The binder covers a set of beta strands and their neighbouring loops on a MaoC-like domain-containing protein from Pseudomonadota. This surface offers a patch of mostly hydrophobic side chains and a strand edge open to backbone hydrogen bonds.

Target sequence: MGCRFQRCALRSREFPHELHKSLIGLLEHSAKFLKPVYRGDTVYPALEIIELTPSKTTGVITLRVTVHNQNRQLVLEGIQKMLVRKRA

The starting design, an 84-residue minibinder, lays its third helix across the patch and pairs its second strand with the edge.

Starting sequence: QQVFTSDPNLTADEMIEELGRQVKENVKDDEDLKEMVEEIVEEAKKDYDNILLYIIDLAPLAAIGALASGGSARVEFTVTIPKQ

This is the structural model for those sequences.
């Protein structure tokens, strides 16, 4: 698979410093393109928490990513994992 | 659960700029992250054929506060991909 898809996943721009004190970094970004998406389409991305893995000062949020088009067809599905700092 | 929508009459540049603006609102006290968001927006405008990937890159940042705080378990967006 070409570098273009992973470029959008911040491959060259890992969060260069602690972000907003809440986001420390992106641990995983994967996506499967299930159907074509064309100009003029309306898409409905959704992010859903499917797992929270706490530790002492941090935690991992695992998100299921889905994108549906205007015909209710699933066009993309994937996983994102974010390392976050727990708030006080 | 939050709903985040774009205006369906926006041009491509306007659509991605609006998403970037909303992300910056969610991270407004972190200047380094604001700059990163602006860079993603500018890259997307130059590489529009991959706009869906840029939208997916911005989406978790747009919702990080709500997701990390436990206020929402699911966040939804509506984005119309302009023809030009």
């Amino acid at each position: 698979m070409g570098c273009r898809f992973q470029r959008c996943a911040l491959r060259s721009r890992e969060f260069p410093h602690e972000l907003h004190k809440s986001l420390i970094g992106l641990l995983e970004h994967s996506a499967k393109f299930l159907k074509p998406v064309y100009r003029g389409d309306t898409v409905y991305p959704a992010l859903e928490i499917i797992e929270l893995t706490p530790s002492k000062t941090t935690g991992v949020i695992t998100l299921r990513v889905t994108v549906h088009n205007q015909n209710r067809q699933l066009v993309l599905e994937g996983i994102q994992k974010m390392l976050v700092r727990k708030r006080a | 659960q939050q709903v985040f929508t774009s205006d369906p009459n926006l041009t491509a540049d306007e659509m991605i700029e609006e998403l970037g603006r909303q992300v910056k609102e969610n991270v407004k006290d972190d200047e380094d992250l604001k700059e990163m968001v602006e860079e993603i927006v500018e890259e997307a405008k130059k590489d529009y054929d991959n706009i869906l990937l840029y939208i997916i890159d911005l989406a978790p940042l747009a919702a990080i506060g709500a997701l990390a705080s436990g206020g929402s378990a699911r966040v939804e967006f509506t984005v119309t991909i302009p023809k030009q």

Every structure and outcome here comes from computation, not from measurement. Mutations are always in the binder, and each mutant is built on and compared with the current lead, the best design so far.

If D to I at position 57 and R to V at position 74 go into the binder, is the complex more or less stable?

Prediction: Much less stable. On the second strand, V74 still touches target E48 but cannot keep arginine's salt bridge. Helix position 57 makes little contact either way, and the binder shifts. The lost charge pair may contribute, though neither mutation is tested alone.

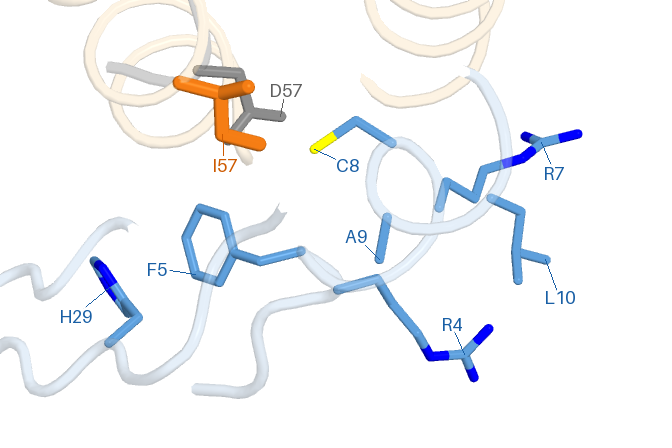
D to I at position 57 near target C8 and H29, with the old side chain gray, the new one orange and target residues blue. In every panel, a dashed line is a polar contact in that particular model; the text follows the consensus of the predictions, so the two can differ.

How do L to Y at position 53 and A to M at position 59 alter recognition of the target?

Prediction: Recognition is essentially unchanged, so the current lead stays. In the third helix, Y53 leaves target F33 and hydrogen bonds to the backbone of target Q6 and R7. M59 keeps target L47 and adds P45 and A46, but the wider contact brings no net gain.

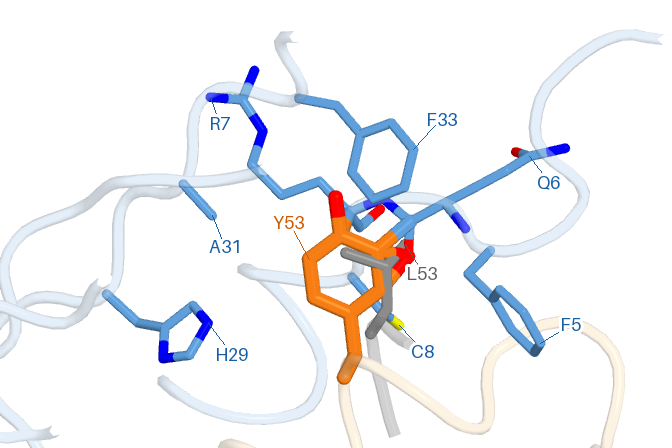
L to Y at position 53, with target Q6, R7, C8 and F33.

Is there any binding benefit from L to Y at position 67 and A to R at position 73?

Prediction: Yes, a benefit, and this mutant becomes the current lead. Helix residue Y67 keeps target I49 and trades target L63 for L52. Loop residue R73 retains the backbone bond to target I49 and now also rests against it. Fuller coverage around that isoleucine may explain the pair's gain.

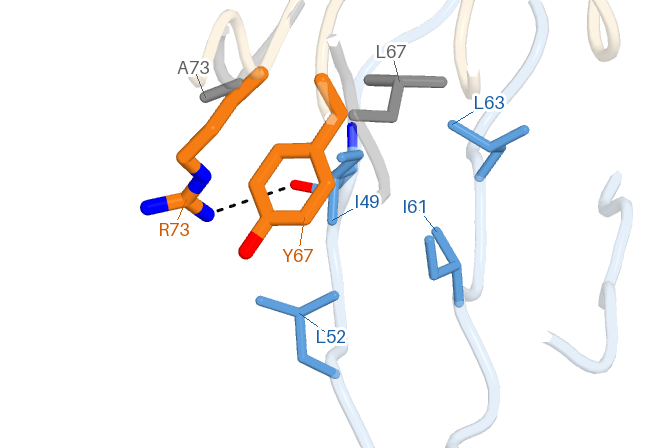
L to Y at position 67 and A to R at position 73, with target I49, L52, I61 and L63.

With Y to F at position 54 and K to Y at position 83, is the complex more or less stable?

Prediction: About equally stable, and neither is kept. Helix position 54 has no lasting target contact in either form, while loop residue Y83 lies against target R39 and G40 much as lysine does.

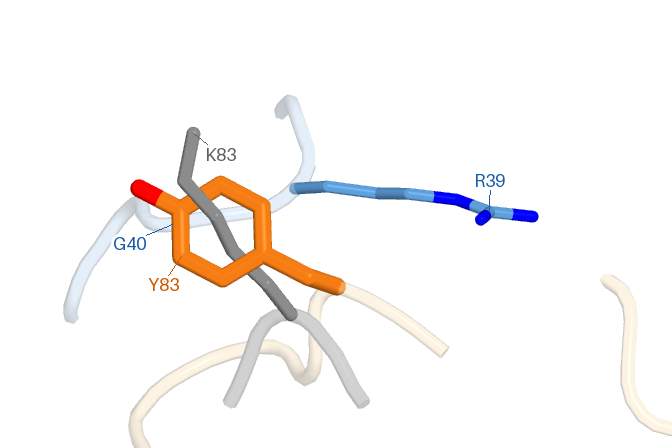
K to Y at position 83, beside target R39 and G40.

How does recognition respond to Y to E at position 54 and V to Y at position 79?

Prediction: It worsens. E54 gains a salt bridge to target R4, and strand residue Y79 keeps its backbone bond while adding contact with target V43 and P45. The binder shifts, but the contacts do not clearly explain the decline.

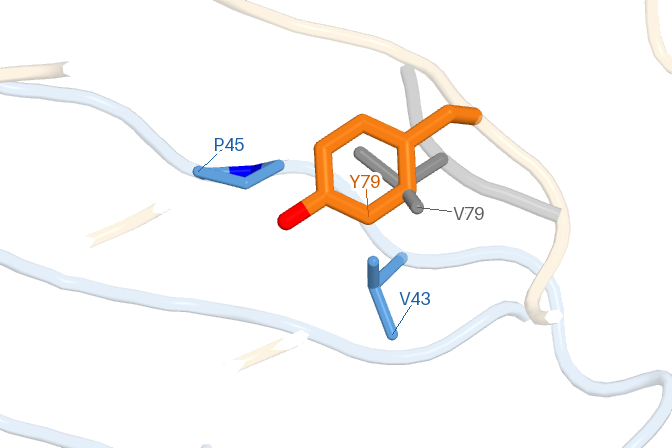
V to Y at position 79, beside target V43 and P45.

Does binding benefit from D to G at position 57 and Q to R at position 84?

Prediction: No benefit, no harm, and the current lead stands. Glycine removes the hydrogen bond that D57 now makes to target H29, suggesting that bond is dispensable. Terminal position 84 only grazes target R39 either way.

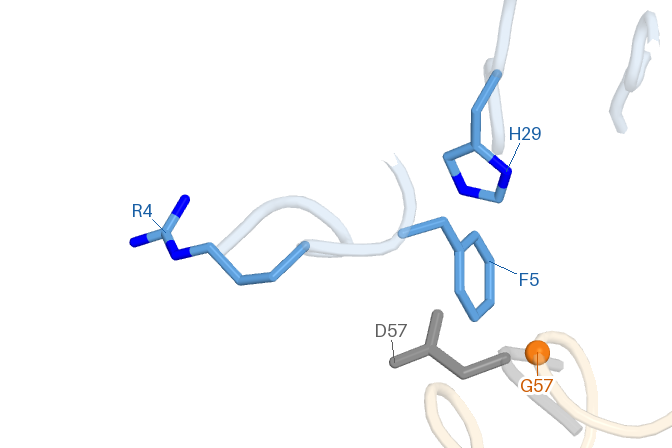
D to G at position 57, near target R4, F5 and H29.

Do D to S at position 49 and P to L at position 82 make the complex more or less stable?

Prediction: Far less stable. Both sit in loops. S49 gives up the salt bridge to target R39, while position 82 stays at the fringe of the interface. Proline restricts the backbone, so it could matter even with little contact.

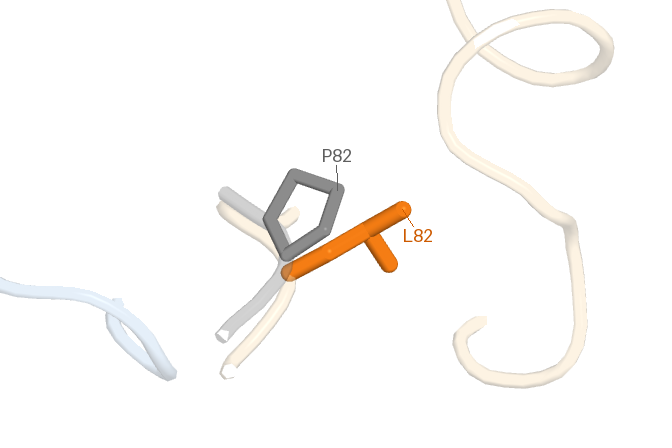
P to L at position 82, with no target residue near enough to draw.

What do P to K at position 60 and V to L at position 75 do to recognition?

Prediction: It hardly changes, and neither is retained. Helix residue K60 keeps target L47 and Q80 and exchanges M82 for L10 and L63. Strand residue L75 keeps only its backbone bond to target L47. Binder D49 loses its salt bridge here too, which points suspicion at the proline in the previous mutant.

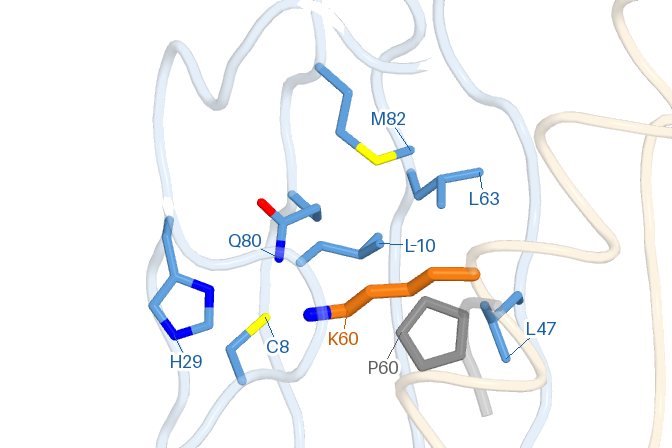
P to K at position 60, among target L10, L47, L63, Q80 and M82.

Any binding benefit from L to Q at position 52 and L to I at position 53?

Prediction: None, and the pair is a large liability. In the third helix, binder L52 touches target F33, V37 and L76, whereas Q52 keeps only F33. Binder I53 leaves target F33 for M1. A polar amide probably suits this oily patch poorly, though either mutation could contribute.

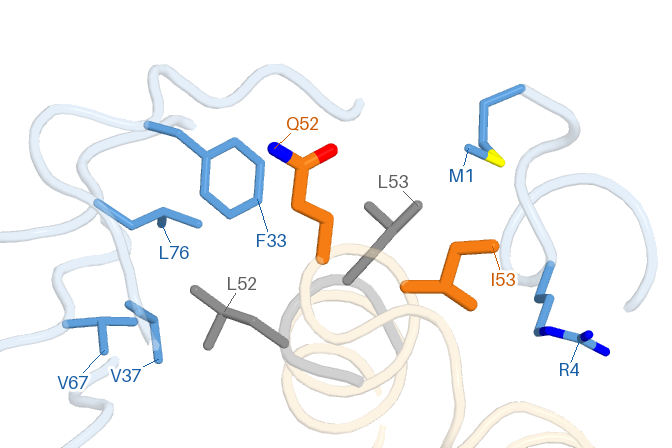
L to Q at position 52 and L to I at position 53, with target M1, F33, V37 and L76.

If the binder takes L to I at position 61 and F to H at position 77, does the complex gain or lose stability?

Prediction: It loses stability. Helix position 61 makes no consistent target contact before or after. Strand residue H77 preserves both the backbone bond and the contact with target P45, but its more polar ring may be a poorer partner for proline.

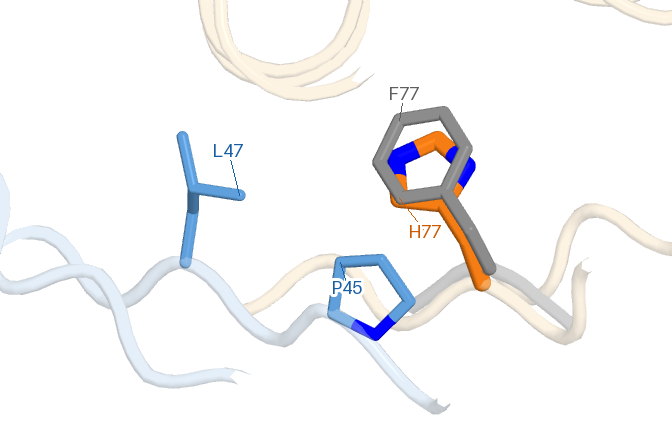
F to H at position 77, beside target P45 and L47.

How do T to N at position 78 and P to L at position 82 affect recognition?

Prediction: It worsens sharply. Strand position 78 still rests on target Y44, and position 82 remains peripheral, so their contacts explain little. Leucine at 82 again accompanies a large drop, consistent with a structural role for proline.

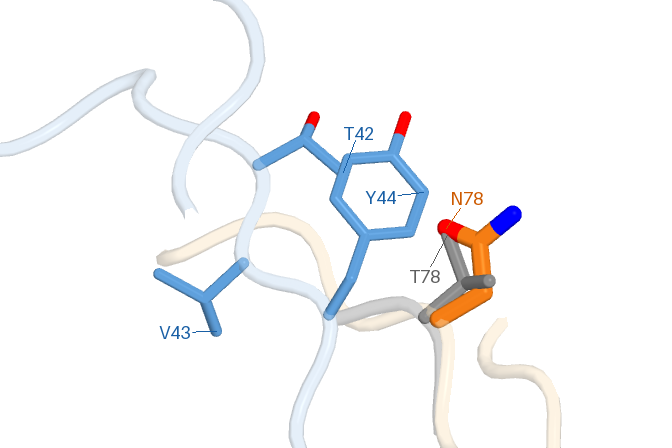
T to N at position 78, with target T42, V43 and Y44.

Is binding helped by T to I at position 78 and P to Y at position 82?

Prediction: No, the pair is a liability. I78 meets target Y44 as threonine does, and Y82 only brushes target R39. Losing the proline is a recurring feature, although it is never tested by itself.

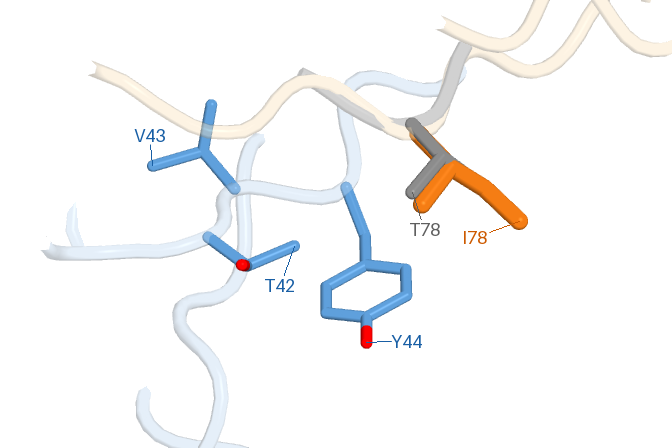
T to I at position 78, with target T42, V43 and Y44.

Is the complex more or less stable with D to N at position 30 and D to S at position 57?

Prediction: About equally stable, leaving the current lead in place. Loop position 30 swaps a glancing contact with target K21 for one with S22. Serine, like glycine, drops the bond to target H29 at no apparent cost.

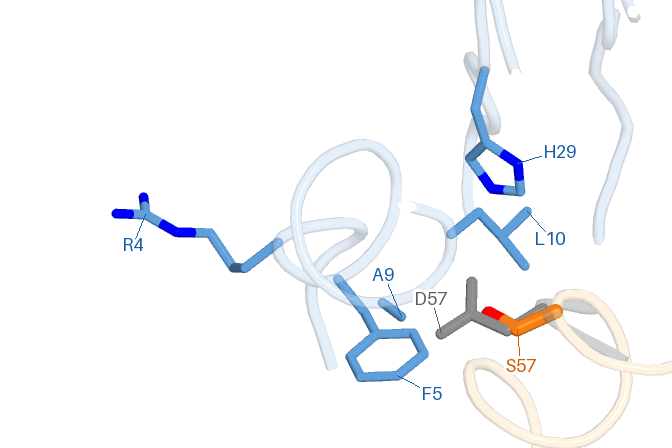
D to S at position 57, near target R4, F5 and H29.

How is recognition altered by E to M at position 43 and A to P at position 63?

Prediction: It worsens. Position 43, in the second helix, scarcely reaches the target in either form. Binder P63 keeps target L63 and trades L47 for I49. Proline lacks the amide hydrogen a helix needs, so it may distort the third helix.

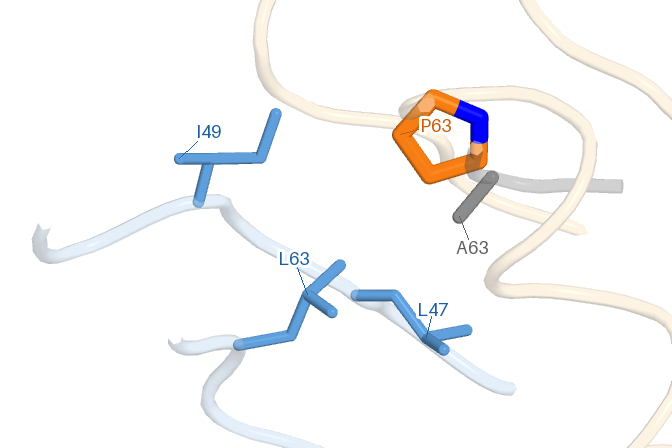
A to P at position 63, with target L47, I49 and L63.

Does any binding benefit come from L to F at position 53 and P to T at position 60?

Prediction: Yes, and this mutant becomes the current lead. F53 keeps the contact with target F33, now between two aromatic rings. T60 leaves target L47, keeps M82 and hydrogen bonds to Q80. The binder also shifts, gaining contacts with the target loop from K21 to L23. Either mutation could be responsible.

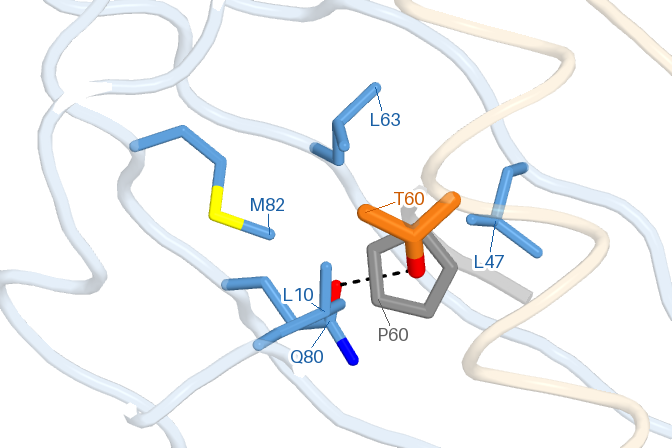
P to T at position 60, among target L47, Q80 and M82.

If L to E at position 52 and S to P at position 72 go in, is the complex more or less stable?

Prediction: Less stable. Binder L52 now rests on target V67, a contact glutamate loses. Loop position 72 gives up only a faint touch on target I49. As with glutamine, polarity at position 52 is the likely problem.

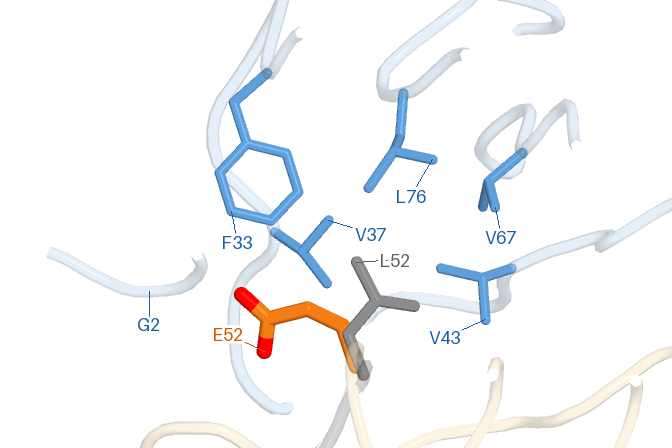
L to E at position 52, near target F33, V37, V67 and L76.

What happens to recognition with D to Y at position 30 and T to M at position 60?

Prediction: It is about unchanged, and the current lead stays. Y30 leans on target R87, giving up a salt bridge to it and a hydrogen bond to target S22. M60 replaces its hydrogen bond with packing against target F5, L47 and Q80. New contacts may offset the lost polar ones.

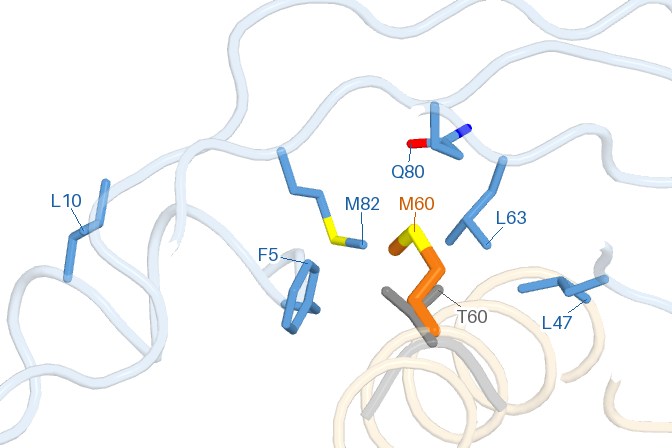
T to M at position 60, among target F5, L47, Q80 and M82.

Is there a binding benefit from A to D at position 59 and R to K at position 73?

Prediction: None, and the penalty is large. K73 preserves arginine's contacts with target I49. D59 still meets target L47, but places a charge against a hydrophobic side chain. Since methionine is tolerated here in an earlier mutant, charge seems a likelier cause than size.

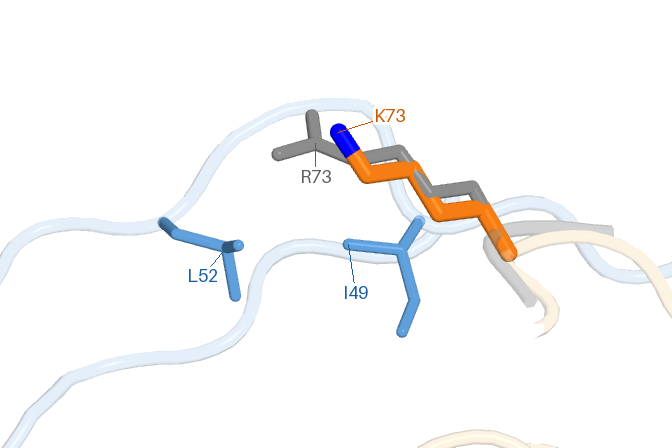
R to K at position 73, beside target I49 and L52.

The best design carries L to F at position 53, P to T at position 60, L to Y at position 67 and A to R at position 73. It is predicted to be far better than the start, and its interface is modelled with confidence.

Final sequence: QQVFTSDPNLTADEMIEELGRQVKENVKDDEDLKEMVEEIVEEAKKDYDNILFYIIDLATLAAIGAYASGGSRRVEFTVTIPKQ

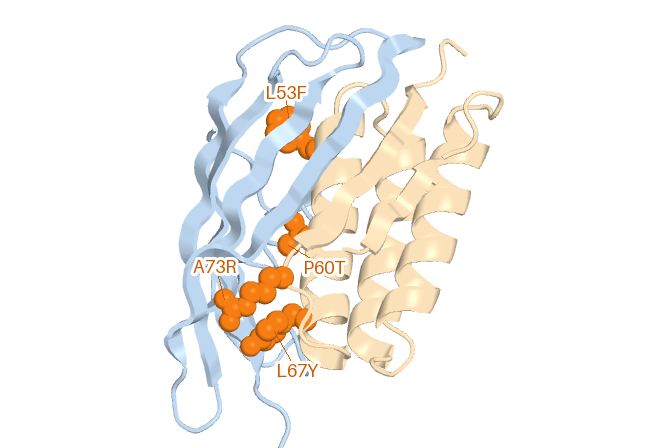
The final complex, with the target pale blue, the binder pale orange and side chains that differ from the start as orange spheres.

The predictions favor a binder whose backbone, from position 73 to 81, pairs with the target edge between G40 and I49. Along it, binder R74 supplies a positive charge for target E48, and binder F77 a nonpolar ring for target P45. On the third helix, they favor hydrophobic side chains at 52, 53 and 56 against target F33, V67 and L76, an uncharged residue at 59 against target L47, and isoleucine retained at 64 against target L23 and M82. Binder Y67 and R73 are favored together around target I49, as is the pairing of F53 with T60, although position 60 accepts varied side chains.

Because the mutations come in pairs, individual blame remains an inference. Still, the predictions argue against polar residues at binder position 52, a negative charge at 59, proline at 63 and replacement of the proline at 82.